A phenylalanine on a helix near the N-terminus marks this site on the target, a bacterial PIN domain-containing protein. Around it lie hydrophobic side chains and a pair of aspartates. No assay was run: every structure and every effect on binding described here was computed.

Target sequence: MIVAFDTNILVYFFDEQAKAPIDSTTGAPVSNCKDRLDFLIATLQRDKAKIVIPTPALGELLVKGREAAPEWLTILHKSRYFRIAGFDERAAIEFAATQAQRVASGQKNEGATRAKAKFDDQIVAIAAVAGATVIYSDDPHIKKMAGGRFEVIGIADLPLPPSEAQSRFEFDRQDEPTTPNDDTSDS

Starting minibinder, 69 residues: QNIFELFLANSGNPEKFKKLFKKFKKEAKKSGKKNSKKAKKLFRKMEDAFADGDVLFFIIFLRIFFRRQ

Here is the predicted structure of the unmutated complex.
Amino acid sequence: MIVAFDTNILVYFFDEQAKAPIDSTTGAPVSNCKDRLDFLIATLQRDKAKIVIPTPALGELLVKGREAAPEWLTILHKSRYFRIAGFDERAAIEFAATQAQRVASGQKNEGATRAKAKFDDQIVAIAAVAGATVIYSDDPHIKKMAGGRFEVIGIADLPLPPSEAQSRFEFDRQDEPTTPNDDTSDS
Amino acid sequence: QNIFELFLANSGNPEKFKKLFKKFKKEAKKSGKKNSKKAKKLFRKMEDAFADGDVLFFIIFLRIFFRRQ
């Protein structure tokens, strides 16, 4: 399985100070964003999924990283479950098709909104060419634009742990057999 | 000081990262925080990620470990 990550999902791993987005349905901050992402990535790793990071999303992440950006990039490169994917000729063809559909549908965006739309279309084009079936993003524009072609999942859409799944023991059960030894004393 | 920031800040220095992990394992053993079967499993996952040089997954399993606290 191949999935794609947007910047606004990735920041929860790297930025300890990242604020929760506001859930548009409830008006309150989304709970447990870092926990939801950690369990998602651990699940994807267990299921041997490939996680694609489109270069426009990577660029935005590295801007946020400032002096830490080289370390963040190294961390991503050293994980065999992550793949950085560039905007190549196949992605450019896909992007052009998406732009043509926008013109045909009569979509009219101004200034920064048009630039944002083109930026997001590059992310979606790279994800499509990479063979991703899911895009993880909190961007409502990506959700609208790609939702007919992809499953688009935001941080609020990730499963809230049931009370059992808030425990690390819940996570370990899904990961199948360990040597079962519940020992509270020092060996 | 945040332990996750400490590991991240040293992600480009394998020798310092290794010393930090060795110190962390020693402190966890001393305090009894390694003793449950779930904690032992998480430590094995952290060791596997460390051996692979996979700092991203090391940090994820470290955070899962601390959520138990």

At the start, the binder's fourth helix made most of the contacts. Its Leu56, Ile59, Ile60 and Arg63 gathered around that phenylalanine, the target's Phe13, while its Arg63 and Arg67 formed salt bridges in the acidic patch of target Asp35 and Asp38. Each design was made from the current lead, initially this sequence, and compared with it. All substitutions were in the binder.

## Design 1: R67P

If R67P were tested, it would be expected to come out behind the current lead. The binder's Arg67, in the loop after helix 4, had formed salt bridges with the target's Asp35 and Asp38. Proline offers neither charge nor a hydrogen-bond donor, and it constrains the backbone. Any of these may have mattered, but the variant could not be placed reliably on the target. It was set aside.

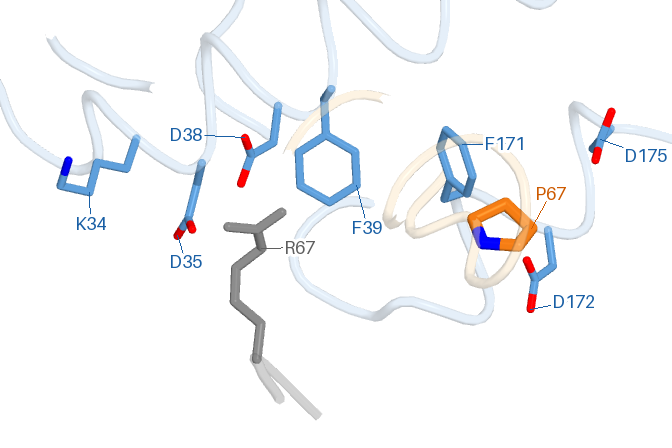
R67P overlaid on the earlier pose near target Asp35 and Asp38, with the old side chain gray, the new one orange and target residues blue. Throughout, dashed lines are the polar contacts of just the one model drawn; some don't hold up in repeat predictions, and the text doesn't count them.

## Design 2: K38M/F57V/R67H

With K38M/F57V/R67H, the complex was predicted to form about as readily as before. Binder position 38, in helix 3, had no stable contact with either side chain. In helix 4, Phe57 had lain against the target's Ile41, Gln45 and Tyr81, whereas the smaller valine reached only Tyr81. His67 gave up the salt bridges but hydrogen-bonded to target Asp35.

The binder shifted, adding contacts from its Asp54, Leu56 and Phe61 that may have offset the losses. Arginine thus appeared replaceable at position 67, at least in this combination. The lead was unchanged.

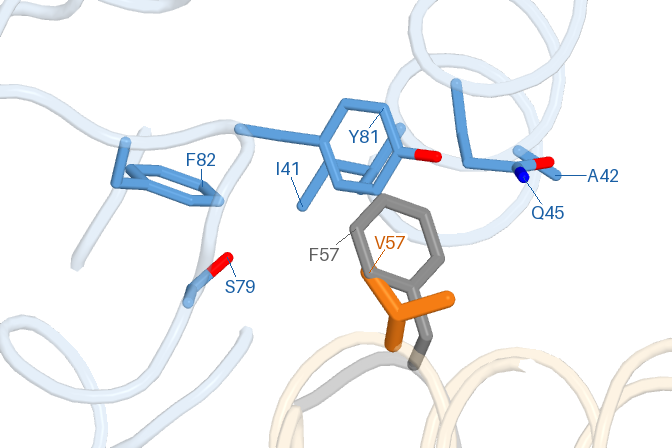
F57V beside the target's Ile41, Gln45 and Tyr81.

## Design 3: F57I/I64M/F65L

Modelling F57I/I64M/F65L suggested far better binding to the target. All three positions lay in helix 4. Ile57 kept the target's Gln45 and Tyr81 but let go of Ile41, which the binder's Leu56 picked up as the pose moved. Ile64 had touched only target Phe39, while the longer, more flexible Met64 spanned Asp38, Phe39 and Ala42. Position 65 had no lasting contact before or after.

The binder's Asp54 also gained a hydrogen bond to the backbone of target Arg80, and its Phe61 met Gln45, although its Val55 left Ile75. The new side chains may have let the helix seat more closely, but none could be credited alone. This design became the lead.

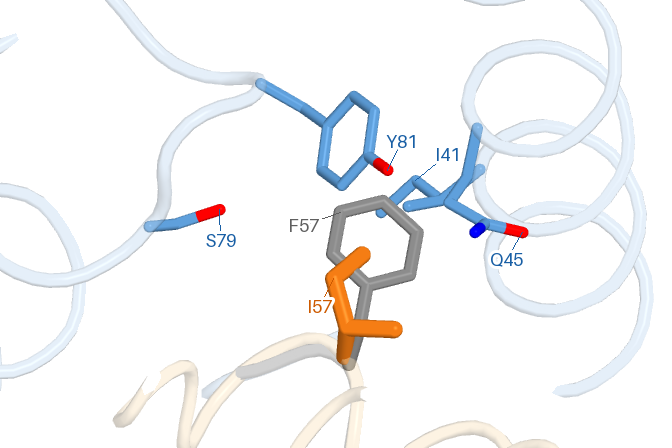
F57I near target Gln45 and Tyr81, with the old binder overlaid on the new pose.

## Design 4: E27D

For E27D, the computed verdict was neutral. The substitution shortened an acidic side chain in helix 2 and kept its charge. Neither form held a contact with the target, so there was apparently little to gain or lose, even though the pose shifted. Glu27 was retained.

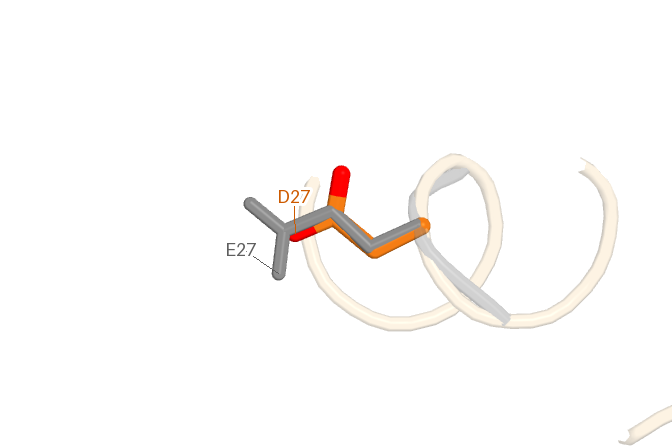
E27D with the old binder overlaid on the new pose and no target residue near enough to draw.

## Design 5: L8M

In a test, L8M would be expected to finish ahead of the current lead. Leu8, in helix 1, had only grazed the target's Glu71 and Ile75. Methionine settled against target Phe14 and Ile75, probably because its unbranched chain could reach a hydrophobic patch that leucine fitted poorly.

As the binder adjusted, its Ser11 also met Ile75 and its Arg63 gained a hydrogen bond to the backbone of target Phe13. Binder Phe61 lost target Gln45, and Met64 lost Phe39 and Ala42, yet the balance was favorable. L8M was carried forward.

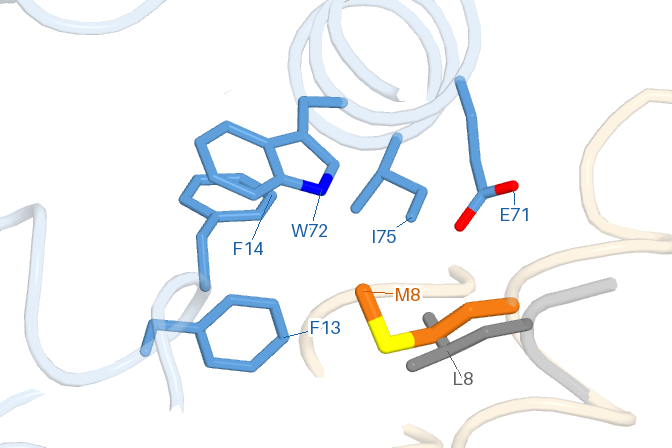
L8M among the target's Phe13, Phe14, Glu71, Trp72 and Ile75.

## Design 6: D52E

After D52E, the modelled complex formed about as readily as the lead's. The binder's Asp52, in helix 3, had made a salt bridge with the target's Arg80, and glutamate kept it through a shift in pose. The long, flexible arginine could presumably accommodate either acid. The substitution was not adopted.

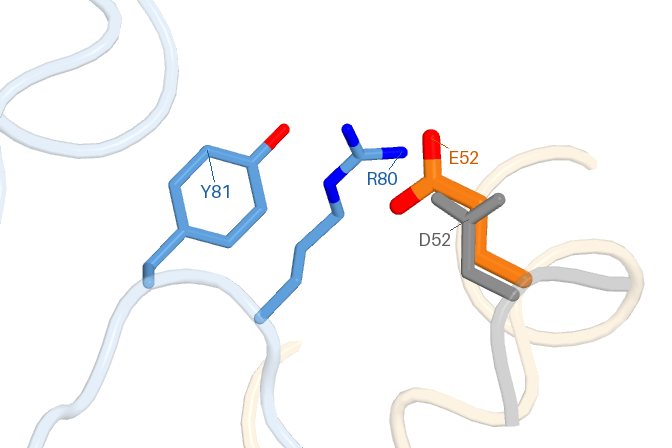
D52E next to target Arg80 and Tyr81.

## Design 7: A9R

The prediction for A9R suggested essentially unchanged binding. Ala9, in helix 1, had only brushed the target's Glu71. Arginine could in principle pair with that carboxylate, but in the shifted pose it remained just as marginal and formed no salt bridge. A nearby opposite charge was evidently not enough, and the lead stood.

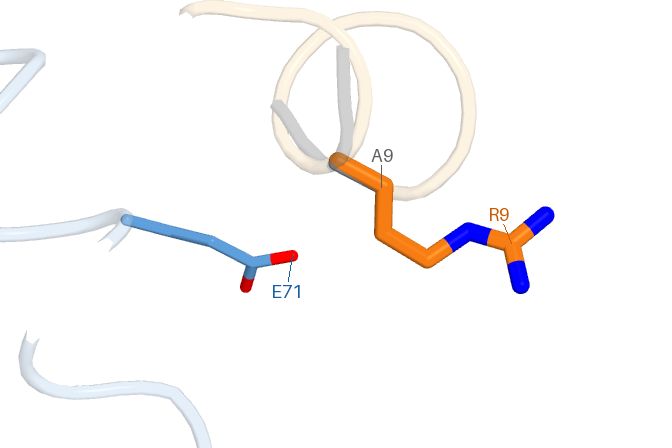
A9R near target Glu71, with the old binder overlaid on the new pose.

## Design 8: L65P

For L65P, the predicted verdict was a large loss. In the current lead, the binder's Leu65 rested against Phe169 in the target's C-terminal tail. Proline removed that leucine and put a residue with no backbone amide hydrogen into helix 4. No dependable pose emerged. Distortion of the main binding helix was a likely cause, perhaps compounded by the missing contact. Leu65 stayed.

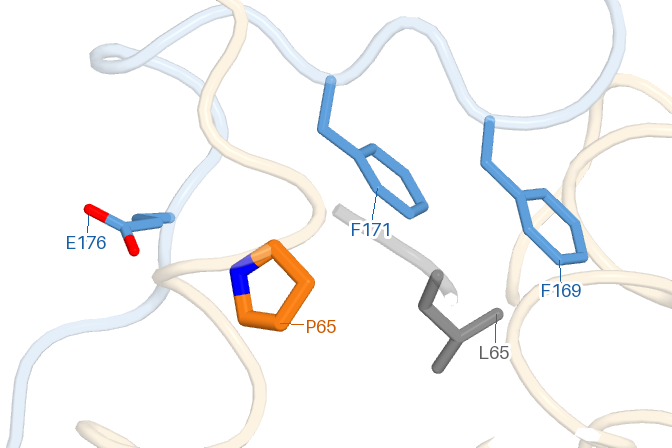
L65P overlaid on the earlier pose near target Phe169, Phe171 and Glu176.

## Design 9: E27Q/D52N/R63F

If tested, E27Q/D52N/R63F would be expected to fall far behind the current lead. The binder's Glu27 had no regular partner, but its Asp52 had paired with target Arg80, a salt bridge that neutral asparagine cannot make. Its Arg63, in helix 4, had lain against the target's Phe13 and Lys34, hydrogen-bonded to the Phe13 backbone and formed a salt bridge with Asp38.

Phenylalanine would relieve the like-charge approach to Lys34 but supply neither polar bond. The variant had no trustworthy pose, so the damage could not be divided among the substitutions. All were dropped.

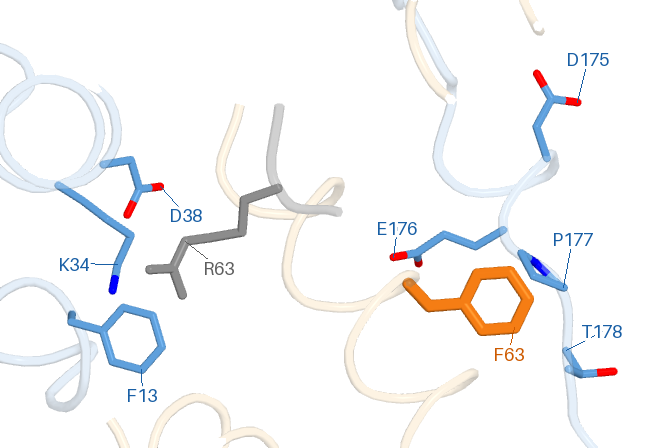
R63F overlaid on the earlier pose near target Phe13, Lys34 and Asp38.

## Design 10: K23N

With K23N, the complex was computed to form about as readily as before. The pose moved, but neither lysine nor asparagine at this helix 2 position engaged the target consistently, which probably explained why losing the charge mattered so little. The lead kept Lys23.

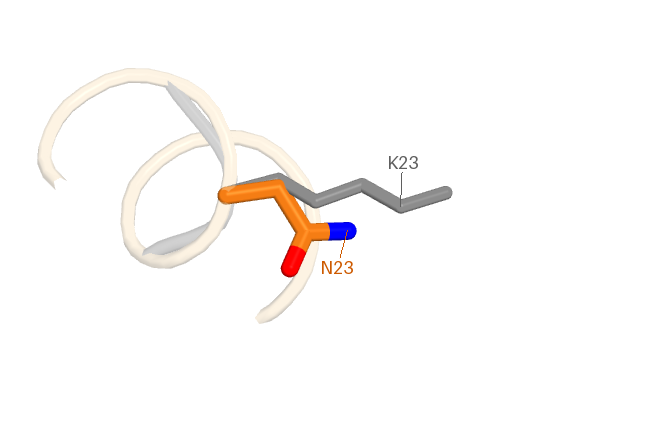
K23N with the old binder overlaid on the new pose and no target residue within drawing range.

## Design 11: D54R/I57V/R63F

Modelling D54R/I57V/R63F pointed to far poorer binding. The binder's Asp54, in the loop before helix 4, had hydrogen-bonded to the target's Ser79 and the backbone of Arg80. Arginine replaced that small acceptor with a long, positively charged donor. Valine trimmed the side chain facing target Gln45 and Tyr81, and Phe63 again removed the groups that bonded to Phe13 and Asp38.

The binder could not be positioned with confidence and the design was discarded. Valine at 57 had been tolerated in design 2, so suspicion fell more on the other substitutions. R63F was common to this design and design 9, but was never tried alone.

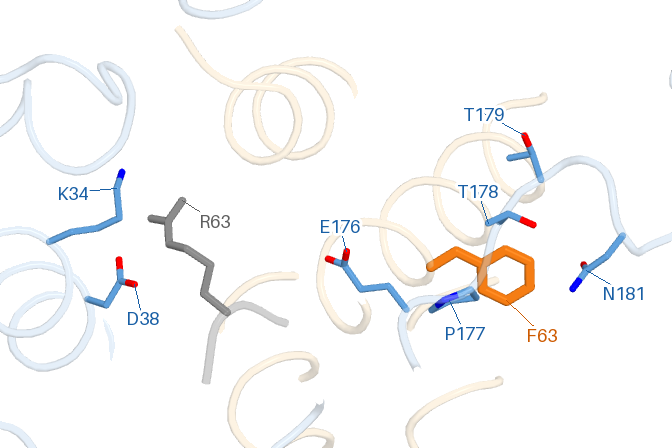
R63F overlaid on the earlier pose near target Lys34, Asp38 and Glu176.

## Design 12: L42Y

For L42Y, the computed verdict was a gain. The binder's Leu42, in helix 3, had made no stable contact. Tyrosine lay against Glu164 in the target's tail and hydrogen-bonded to it, a pairing that suits a long aromatic side chain tipped with a hydroxyl.

In the adjusted pose, binder Lys33 met target Glu170, binder Phe43 met Phe169, and binder Phe61 regained Gln45. The tyrosine may therefore have helped hold a longer stretch of the tail. This design became the lead.

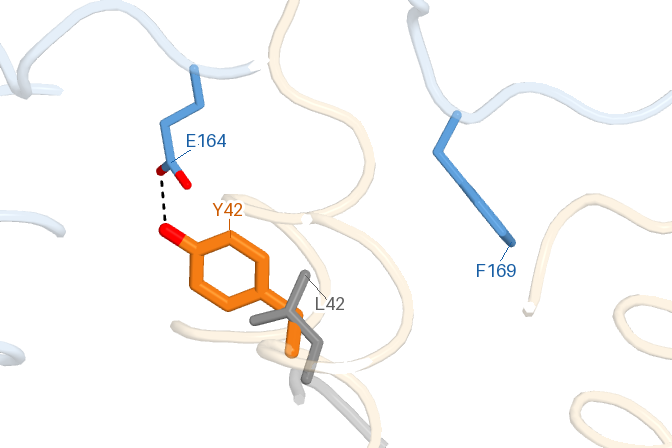
L42Y with the target's Glu164 and Phe169.

## Design 13: Q1M/K23E/L56A

A test of Q1M/K23E/L56A would be expected to place it far behind the current lead. The binder's N-terminal Gln1 had only skimmed target Glu176. Its Lys23 now rested on Pro177, and glutamate reversed the charge beside an acidic stretch of tail. Its Leu56, in helix 4, had nestled among the target's Phe13, Ile41, Ile75 and Phe82, a hydrophobic pocket that alanine is too small to fill.

No reliable complex was obtained. Emptying the pocket was the most plausible cause, though L56A was not isolated. The lead was unchanged.

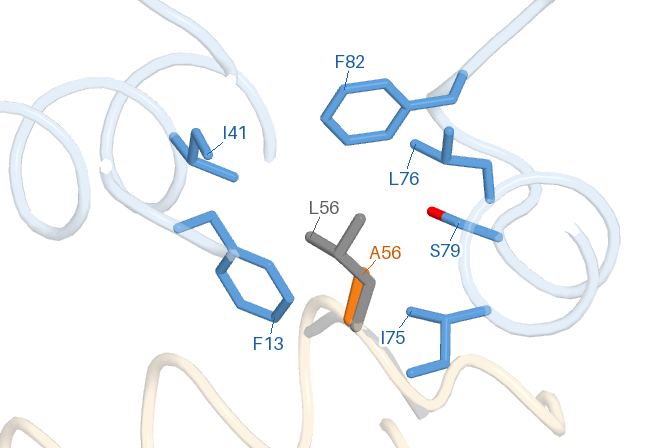
L56A overlaid on the earlier pose among target Phe13, Ile41, Ile75 and Phe82.

## Design 14: F61Y

Upon F61Y, the complex was predicted to form less readily. Phe61, in helix 4, had leaned on the target's Gln45. Tyrosine hydrogen-bonded to Gln45 and touched Ala42, and the backbone of binder Ser11 gained a hydrogen bond to target Lys78. However, the pose shifted and the binder's Tyr42 lost both its packing and its bond with Glu164. The local gains seemed not to repay that loss, and Phe61 was kept.

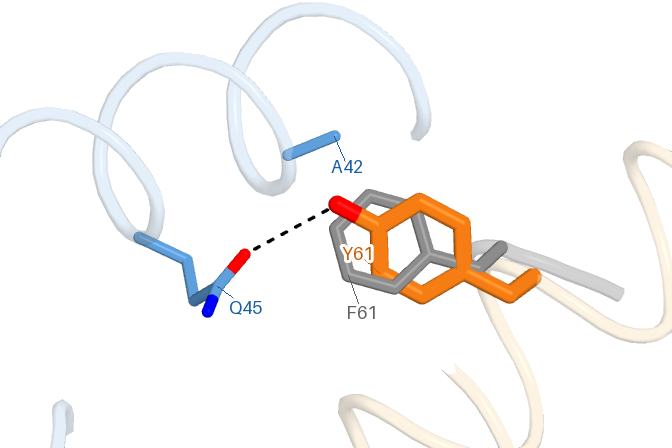
F61Y beside target Ala42 and Gln45.

## Design 15: K41I

The model of K41I suggested poorer binding. The binder's Lys41, next to Tyr42 in helix 3, had formed a salt bridge with target Glu164, whereas uncharged isoleucine found no partner. In the altered pose, binder Phe61 gained target Ala42, but binder Phe24 left Phe169 and Lys33 left both Phe169 and Glu170. The salt bridge had probably helped keep the tail in place. K41I was not carried forward.

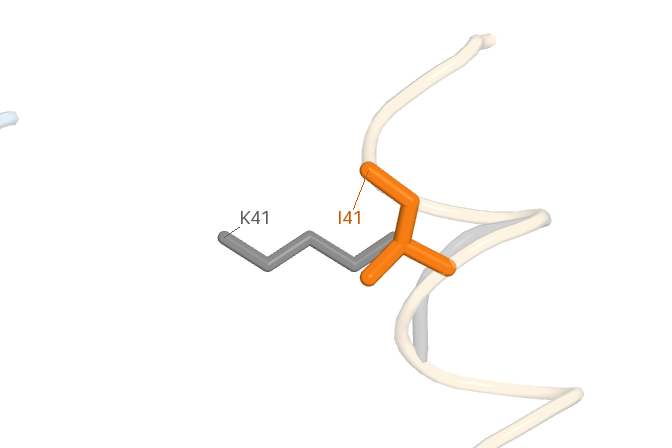
K41I with the old binder overlaid on the new pose and no target residue close enough to show.

## Design 16: L6S/K26L/R68Y

For L6S/K26L/R68Y, the predicted verdict was a loss. Leu6, in helix 1, had covered the target's Pro177 and Thr178, and the small, polar serine engaged neither. Lys26, in helix 2, had only a faint contact with target Asp183, and leucine had no steady one. Near the binder's C-terminus, Arg68 had lain against target Arg168 despite their like charges; tyrosine removed that repulsion but merely grazed Pro161.

The pose shifted as well, with binder Phe61 gaining target Ala42 while Phe24 and Lys33 lost the same tail contacts as in design 15. A looser hold on the tail could account for the result, without singling out one substitution. The lead stood.

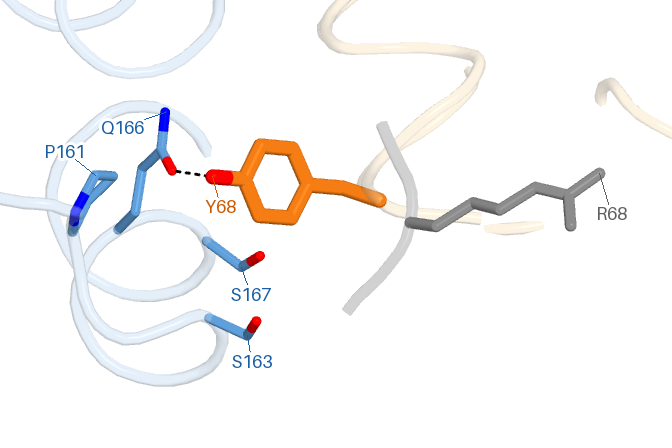
R68Y near target Pro161, Ser163, Gln166 and Ser167, with the old binder overlaid on the new pose.

## Design 17: D52E

If tested on the lead that now carried Tyr42, D52E would be expected to come out about level with it. Glutamate again preserved the salt bridge with target Arg80. The pose moved and binder Lys33 lost target Glu170, at no evident cost. Asp52 was retained.

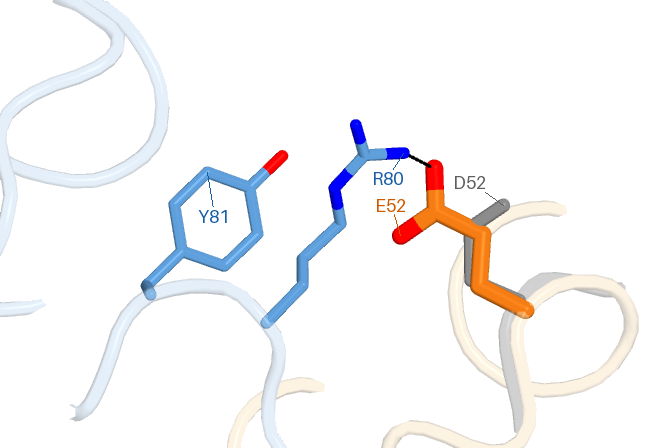
D52E alongside the target's Arg80 and Tyr81.

## The resulting binder

The best design overall was design 12, which carried L8M/L42Y/F57I/I64M/F65L. It was predicted to bind far better than the starting sequence, with a confidently modelled interface.

Final sequence: QNIFELFMANSGNPEKFKKLFKKFKKEAKKSGKKNSKKAKKYFRKMEDAFADGDVLIFIIFLRMLFRRQ

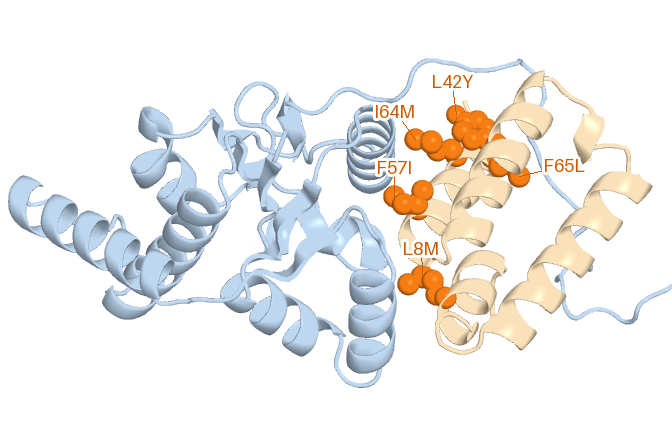
The final complex, with the target pale blue, the binder pale orange and side chains that differ from the start shown as orange spheres.

## What the target wants

The predictions favored an intact helix 4 with a hydrophobic face. Binder Leu56 filled the pocket formed by target Phe13, Ile41, Ile75 and Phe82, with Ile59 and Ile60 also covering Phe13. Ile57, Met64 and Leu65 were favored as a set, and phenylalanine was preferred to tyrosine at 61. From helix 1, methionine at 8 suited target Phe14 and Ile75 better than leucine.

Polar contacts bordered this core in the favored models. On the binder, these called for an acid of either length at 52 for target Arg80, aspartate at 54 for Ser79 and the Arg80 backbone, and arginine at 63 for Asp38 and the Phe13 backbone, although the evidence for 54 and 63 came from combined substitutions. A hydrogen-bond donor at 67 appeared to suit target Asp35. On the target's tail, the predictions favored binder Lys41 and Tyr42 together at Glu164, with hydrophobic side chains at binder positions 6, 24 and 43 resting on Pro177 and Phe169.

The predictions disfavored proline at 65 or 67, combinations that shrank Leu56 or replaced Arg63, and substitutions that added a local contact while loosening the hold on the tail.